User: The target is a DUF3846 domain-containing protein from Erysipelotrichaceae: MNEYAVYENGCLVRNSATEITLSVMQGAVRGLIENVSMFFPKLEQMGIDAWANEEGKLNRMEPSALVYQGNELVEVLTGPVLFTRYDNKGRTLPIKNEDFFLIGEELSDQIVLVKDDRPMMVSVLKM

The starting binder is a nanobody: QVQLQESGGGLEQAGDSLRLSCAASGLTYSIYRMGWFRQAPGKEREFVAYIKGSDGTTYYTNSVKGRFTISRDNAKNTVYLQMNSLKPEDTAVYYCARRSGPGDFSDAEYYGYWGQGTQVTVSS

Co-folded model of the target and the binder:
Amino acid sequence: MNEYAVYENGCLVRNSATEITLSVMQGAVRGLIENVSMFFPKLEQMGIDAWANEEGKLNRMEPSALVYQGNELVEVLTGPVLFTRYDNKGRTLPIKNEDFFLIGEELSDQIVLVKDDRPMMVSVLKM
Amino acid sequence: QVQLQESGGGLEQAGDSLRLSCAASGLTYSIYRMGWFRQAPGKEREFVAYIKGSDGTTYYTNSVKGRFTISRDNAKNTVYLQMNSLKPEDTAVYYCARRSGPGDFSDAEYYGYWGQGTQVTVSS
């Protein structure tokens, strides 16, 4: 089984599929995928890609991460965030067991946001 | 809603240089995972160059290595292809594309968005 990780609302969840196809990836983010690895440079340097719904803001998906540079909010990731590895041809690969913990560490600085009287857990990412 | 627009094509002589631009609009995030393909008359679209992620690692098809350079400007949401030492064999419509699939970055099948193309013609 080929593993990948999906993050949303403070929870990073292991998933598996027989093969990590485009359909599997689109299902994980609930729509068309967009690479967001630039917001996870330490993970990218280790060969870990990150993906989000390319229409997440248009579709008003809930925030999953706030990205800061210094004290300035520079980006908001919305909806599920999918993590995979990649090879030297850019092909998507499953994550390794240790990757789950490394991804979890990157996401562990979390706050609560309230939207429409509903609390949600959101990661704070510092670039 | 993502739209890609190439520009900068034209008629050049062998040995000349030309720089192509690909402006992206409708992106949710910064310009990312972009490639260039080209298609000569009567031939299938072929991979030219790809730029990977935030680290900026670049990849090229063998026939353009050392002559072409892909780059990007995140502030302008624009990708460039600098083409030096042009040859008549480089004559083609050049397409900018954005990768959206899990497969090989040289395989056009895994690109979900394409520009309309810009013609580059190189005379001997």

Where do they meet?

Model: Numbering each chain sequentially, the nanobody's CDR1 lies along target residues E34 to F39. CDR2 sits near target E44 and Y86, while CDR3 reaches target E54, L22 and the stretch from K89 to T92. All structures and binding outcomes here are computed, not measured. Each round is compared with the parent, the best design so far.

User: Would a variant with S100N and F105S, both in CDR3, bind less well than the starting design?

Model: No, it is predicted to bind better, and becomes the parent. Binder F105 rests against target K89 and shares a backbone hydrogen bond with it. Serine keeps that bond and adds one from its hydroxyl to the K89 backbone, while binder Y59 now leans on K89. Position 100 only grazes target L22 and I33 either way. Serine may suit this loop better, though neither mutation is tested alone.

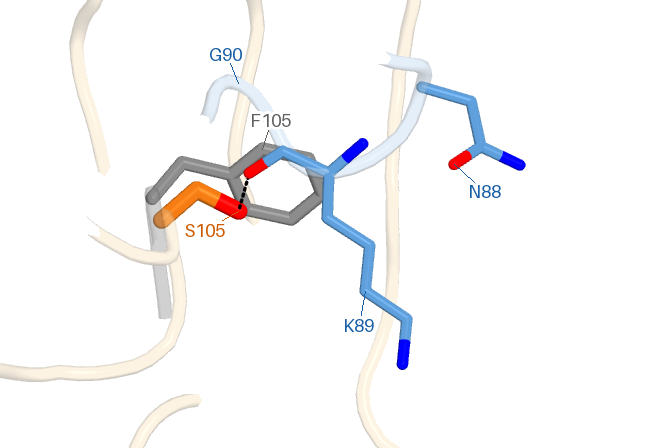
F105S beside target N88, K89 and G90, with the old side chain gray, the new one orange and target residues blue. Dashes in these pictures mark polar contacts in a single prediction; the text goes by what most predictions agree on, which may be fewer bonds.

User: How do Y32L in CDR1 and D55A in CDR2 affect recognition?

Model: Predicted recognition suffers badly, and the variant cannot be placed reliably on the target. The parent's Y32 lies against target N35, S37 and M38, a surface leucine may cover poorly. D55 hydrogen-bonds to target Y86, but also sits close to the like charge of target E44.

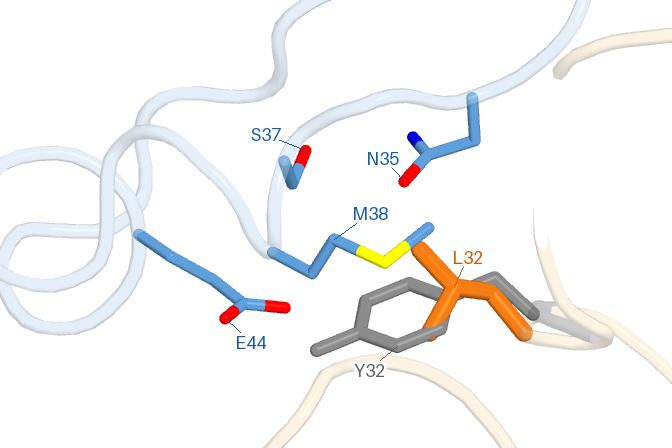
Y32L with target N35, S37, M38 and E44.

User: Would Y32L with S54P and A108P make a stronger or weaker candidate?

Model: Much weaker, by prediction, with no dependable binding position. Besides removing the Y32 ring, it takes away the hydroxyl through which binder S54 bonds to target E44. Binder A108 has no lasting contact to lose.

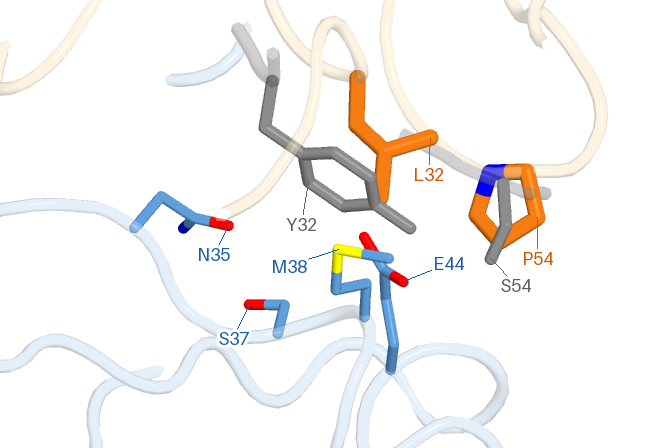
Y32L and S54P near target N35, S37, M38 and E44.

User: Is the interaction likely to be reinforced by Y29I and G53N?

Model: No, it is predicted to be severely undermined, leaving the placement uncertain. Y29 in CDR1 nestles among target E34, V36, F39, K57, E75 and L77 and hydrogen-bonds to the backbone of target T78. Isoleucine lacks both its reach and its hydroxyl. Asparagine at 53 also adds bulk near target E44.

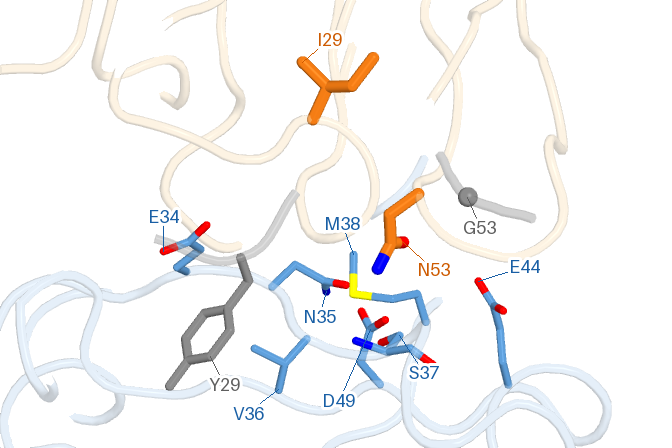
Y29I and G53N laid onto the parent's pose, with target E34 to M38, E44 and D49.

User: Would Y32I, Y59F and N100K together bind less well than the parent?

Model: Yes, far less well in the model, which finds no convincing arrangement. Binder Y32 again loses its ring, Y59 loses its hydroxyl by target K89, and position 100 gains a charge near the nonpolar target L22 and I33. Any of these could contribute.

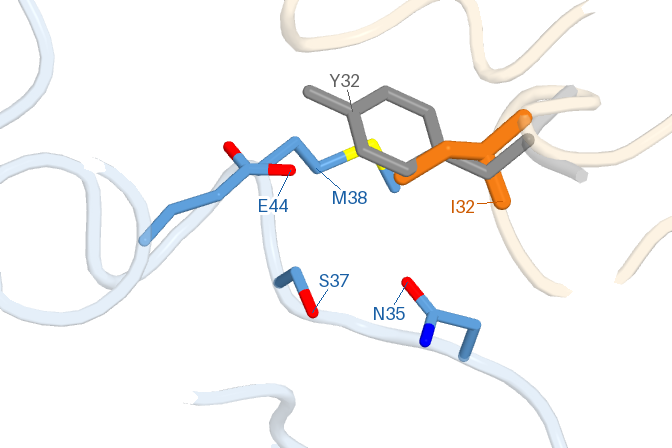
Y32I beside target N35, S37, M38 and E44.

User: What do S30A, Y32L and S54P do to recognition?

Model: It is expected to fall sharply, and the fit is unresolved. Binder S30 only brushes target E34 and M38, so losing the Y32 packing or the S54 bond to target E44 seems a likelier cause.

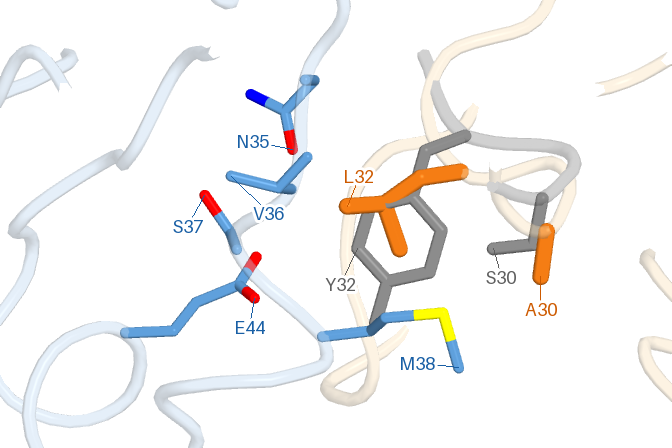
Y32L and S30A with target N35 to M38 and E44.

User: Do Y59D, R99L and G103Q give a stronger or weaker candidate?

Model: A far weaker one, the prediction suggests, without a trustworthy pose. Binder Y59 gives up its ring against target K89, and leucine cannot make R99's side-chain hydrogen bond to the backbone of target G90. Glutamine may also crowd the spot where binder G103 skims target G90 and R91.

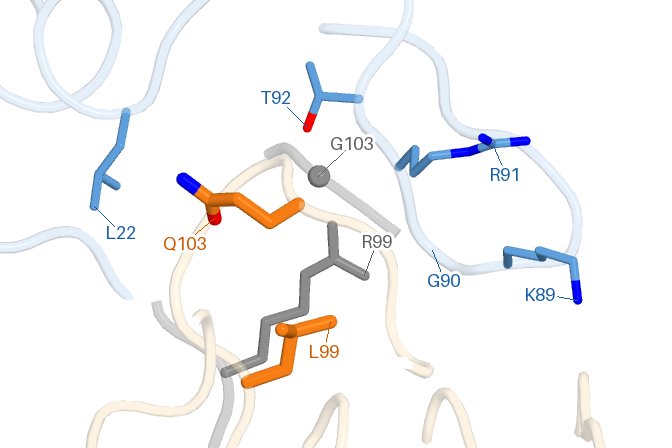
G103Q and R99L near target L22 and K89 to T92.

User: Are S54P, D55A and R99K likely to reinforce the interaction?

Model: Yes, the predicted gain is large, and this becomes the parent. K99 keeps arginine's hydrogen bond to the backbone of target G90. Binder positions 54 and 55 give up their bonds to target E44 and Y86, and binder R33 loses its salt bridge to target D49. Removing D55's negative charge beside E44 may outweigh those losses, though the three mutations share the credit. Since S54P and D55A are tolerated here, suspicion for their earlier failures shifts toward Y32L.

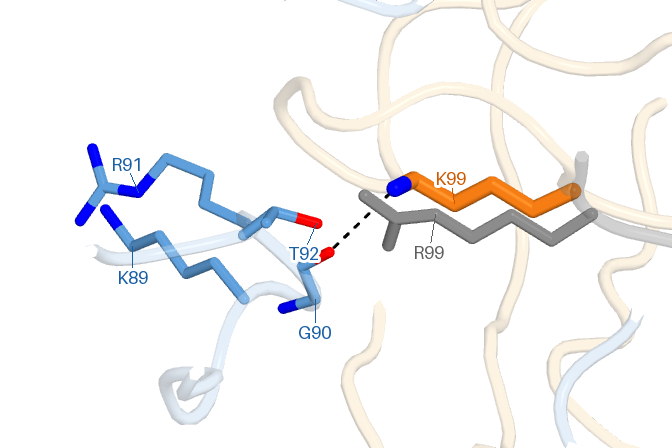
R99K beside target K89, G90, R91 and T92.

User: Would T28I and G101L bind less well than this new parent?

Model: Yes, much less well by prediction, with no settled placement. T28 in CDR1 hydrogen-bonds to the backbone of target E54 and touches target K57, and isoleucine has no hydroxyl for that bond. G101 only grazes target L22, but replacing a glycine may distort CDR3.

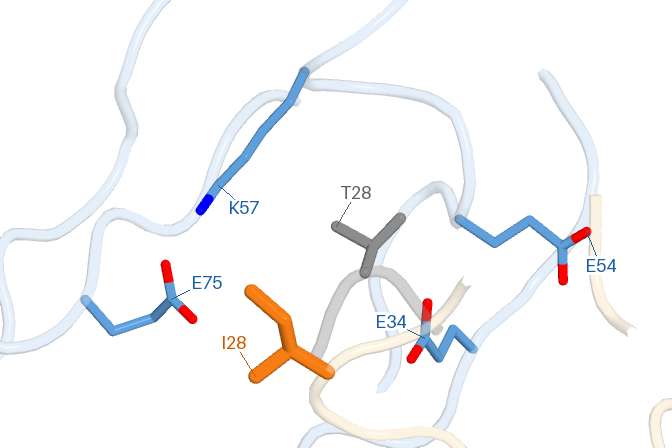
T28I laid onto the parent's pose, with target E34, E54, K57 and E75.

User: Can you explain the effect of Y32L, R98K and P102L on recognition?

Model: Modelled recognition drops steeply, and no reliable complex emerges. In this parent, Y32 also hydrogen-bonds to target E44, and R98 forms a salt bridge with target E54. P102 fits against target T21, L22, M25 and T92, sharing a backbone hydrogen bond with T92. Lysine keeps the charge at 98 with less reach, while leucine at 102 gives up proline's rigidity.

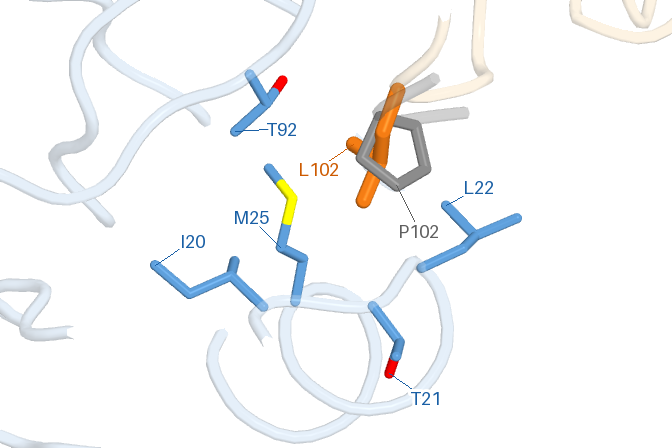
P102L among target I20, T21, L22, M25 and T92.

User: Is Y32L with G101L a stronger or weaker candidate?

Model: It is predicted to be much weaker, and its position is uncertain. Leucine at binder position 32 cannot hydrogen-bond to target E44, and position 101 gains bulk by target L22. Both have appeared only in failing combinations, so their effects stay entangled.

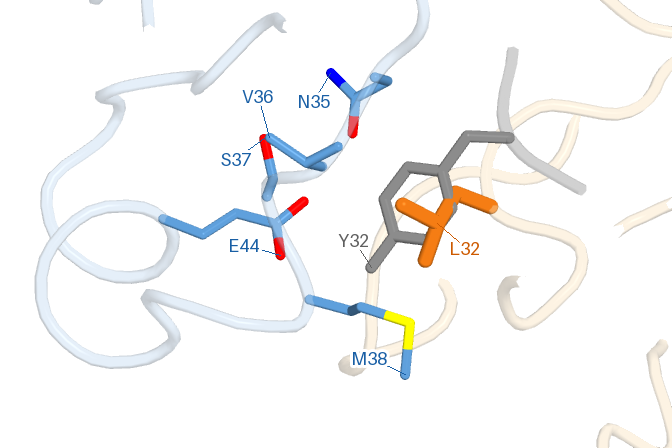
Y32L alongside target N35 to M38 and E44.

User: Is the interaction likely to be reinforced by R33S and S105Q?

Model: No, the model has it greatly undermined. R33 in CDR1 lies against target N35 and W51, whereas serine scarcely reaches N35. Neighbouring binder Y32 loses its contacts with target N35 and E44. Q105 keeps the backbone bond to target K89 and adds a bond to target G90, so the loosened CDR1 looks the likelier cause.

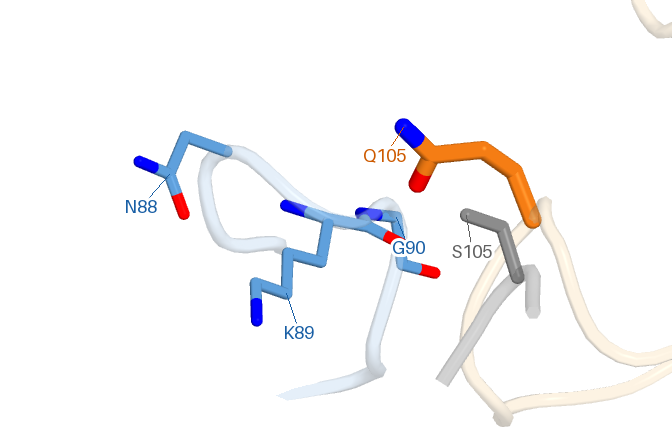
S105Q beside target N88, K89 and G90.

User: Would Y29H and Y50L bind less well than the parent?

Model: Yes, far less well is the prediction, with no credible pose. Histidine is smaller and more polar than tyrosine, and may fill the space by target V36, F39 and L77 poorly. Y50 in CDR2 also gives up the ring that rests on target G90.

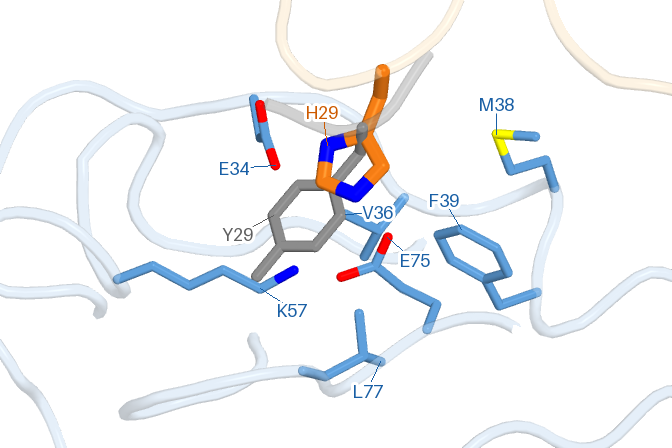
Y29H among target E34, V36, M38, F39, K57, E75 and L77.

User: How does recognition respond to Y32F and G103E?

Model: It is predicted to suffer heavily, and the binding geometry is unclear. Phenylalanine keeps the binder's ring but lacks the hydroxyl that bonds to target E44. That may matter, but glutamate also replaces a glycine close to target K89, G90 and R91, where glutamine was part of an earlier failure.

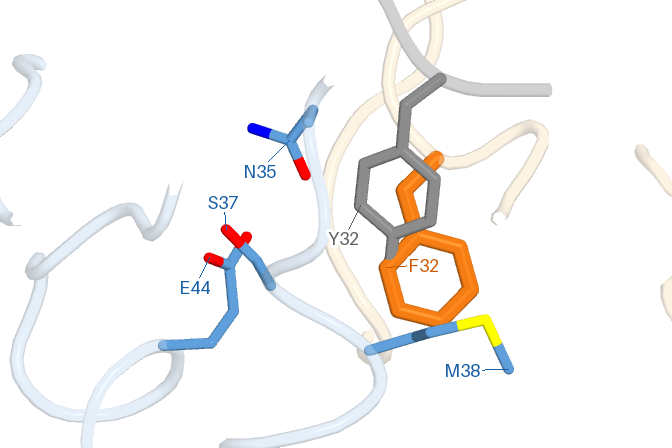
Y32F with target N35, S37, M38 and E44.

User: Would K52I and S105Y make a stronger or weaker candidate?

Model: Far weaker, going by the model. K52 in CDR2 forms salt bridges with target E44 and D49, and isoleucine retains only its contact with target Y86. Y105 loses the backbone bond to target K89. The nanobody shifts, and its T28 and Y29 lose hydrogen bonds to target E54 and E34. An uncharged residue probably suits the acidic patch poorly, and tyrosine may be too bulky at 105.

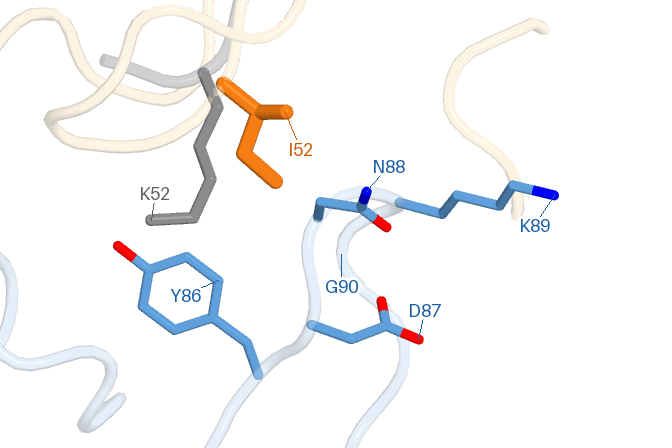
K52I with target Y86 to G90, the parent laid onto the new pose.

User: Are R33Y, R98Q and Y113I likely to reinforce the interaction?

Model: No, they are expected to undermine it greatly. Binder Y33 still touches target N35 and W51 and adds a hydrogen bond to target D49. However, Q98 loses the salt bridge to target E54, I113 loses tyrosine's hydrogen bond to it, and binder T28 releases its backbone. Losing this hold on E54 plausibly explains much of the drop.

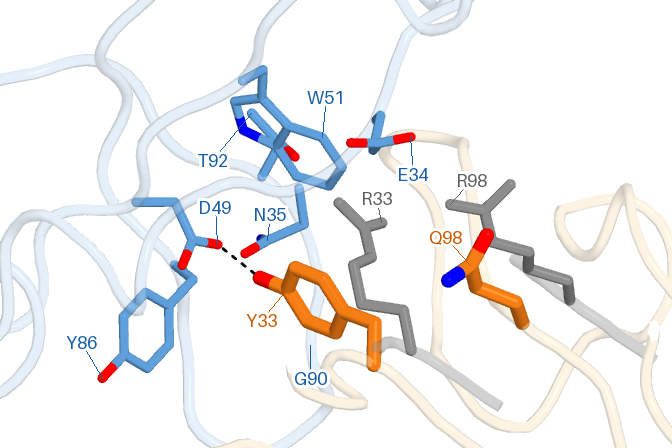
R33Y and R98Q with target E34, N35, D49, W51, Y86, G90 and T92.

User: Would K52R, S105F and A108P bind less well than the parent?

Model: Yes, predicted binding is much worse, although the mutated positions reveal little about why. R52 keeps the salt bridges to target E44 and D49, F105 keeps the backbone bond to target K89, and P108 makes no steady contact. Possible clues are that position 105 trades its hydroxyl bond for bulk, and binder Y32 loses its contacts with target N35 and E44.

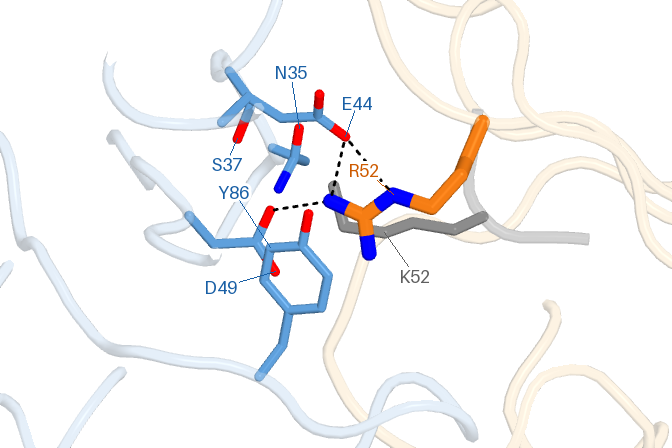
K52R near target N35, S37, E44, D49 and Y86.

User: What is the effect of Y59V and S105A on recognition?

Model: Predicted recognition improves, and both are carried forward. V59 still rests against target K89. A105 keeps the backbone bond to K89 without serine's extra bond, so that hydroxyl seems dispensable. Binder T57 gains a hydrogen bond to the backbone of target D87, while binder P102 and D104 lose contact with target M25 and K89 respectively. The smaller side chains may let this target loop settle closer to CDR2.

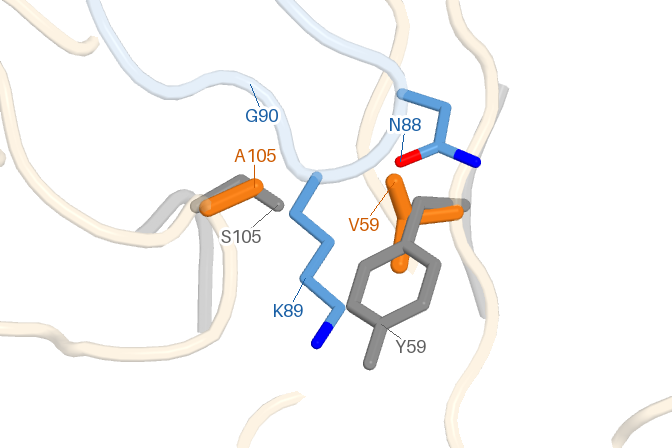
S105A and Y59V beside target N88, K89 and G90.

User: Which design is best overall?

Model: That last variant, which is predicted to bind far better than the start and has a confidently modelled interface. It carries S54P, D55A, Y59V, R99K, S100N and F105A: QVQLQESGGGLEQAGDSLRLSCAASGLTYSIYRMGWFRQAPGKEREFVAYIKGPAGTTVYTNSVKGRFTISRDNAKNTVYLQMNSLKPEDTAVYYCARKNGPGDASDAEYYGYWGQGTQVTVSS

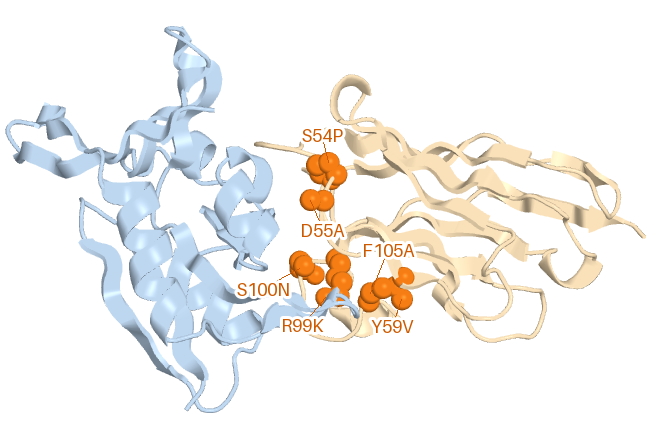
The final complex, with the target pale blue, the binder pale orange and side chains that differ from the start as orange spheres.

User: So what does this target want from a binder?

Model: The predictions favor an aromatic CDR1, with Y29 against target V36, F39 and L77, and Y32 against target N35, S37 and M38, its hydroxyl reaching E44. Binder R33 covers target W51. The target's acidic patches appear to want positive or hydrogen-bonding partners: binder K52 for E44 and D49, and binder R98, Y113 and T28 around E54.

Along the target's D87 to T92 stretch, the predictions favor hydrogen bonds to its backbone, from binder T57, K99, P102 and A105. They also favor a small side chain at 105, accept valine at 59, and lean toward keeping the glycines at 101 and 103.

They argue against replacing either CDR1 tyrosine, removing the charge at 52 or 98, adding bulk at 105, or keeping an acidic residue at 55 beside target E44. Every round changes several residues, so each of these preferences is an inference from combinations.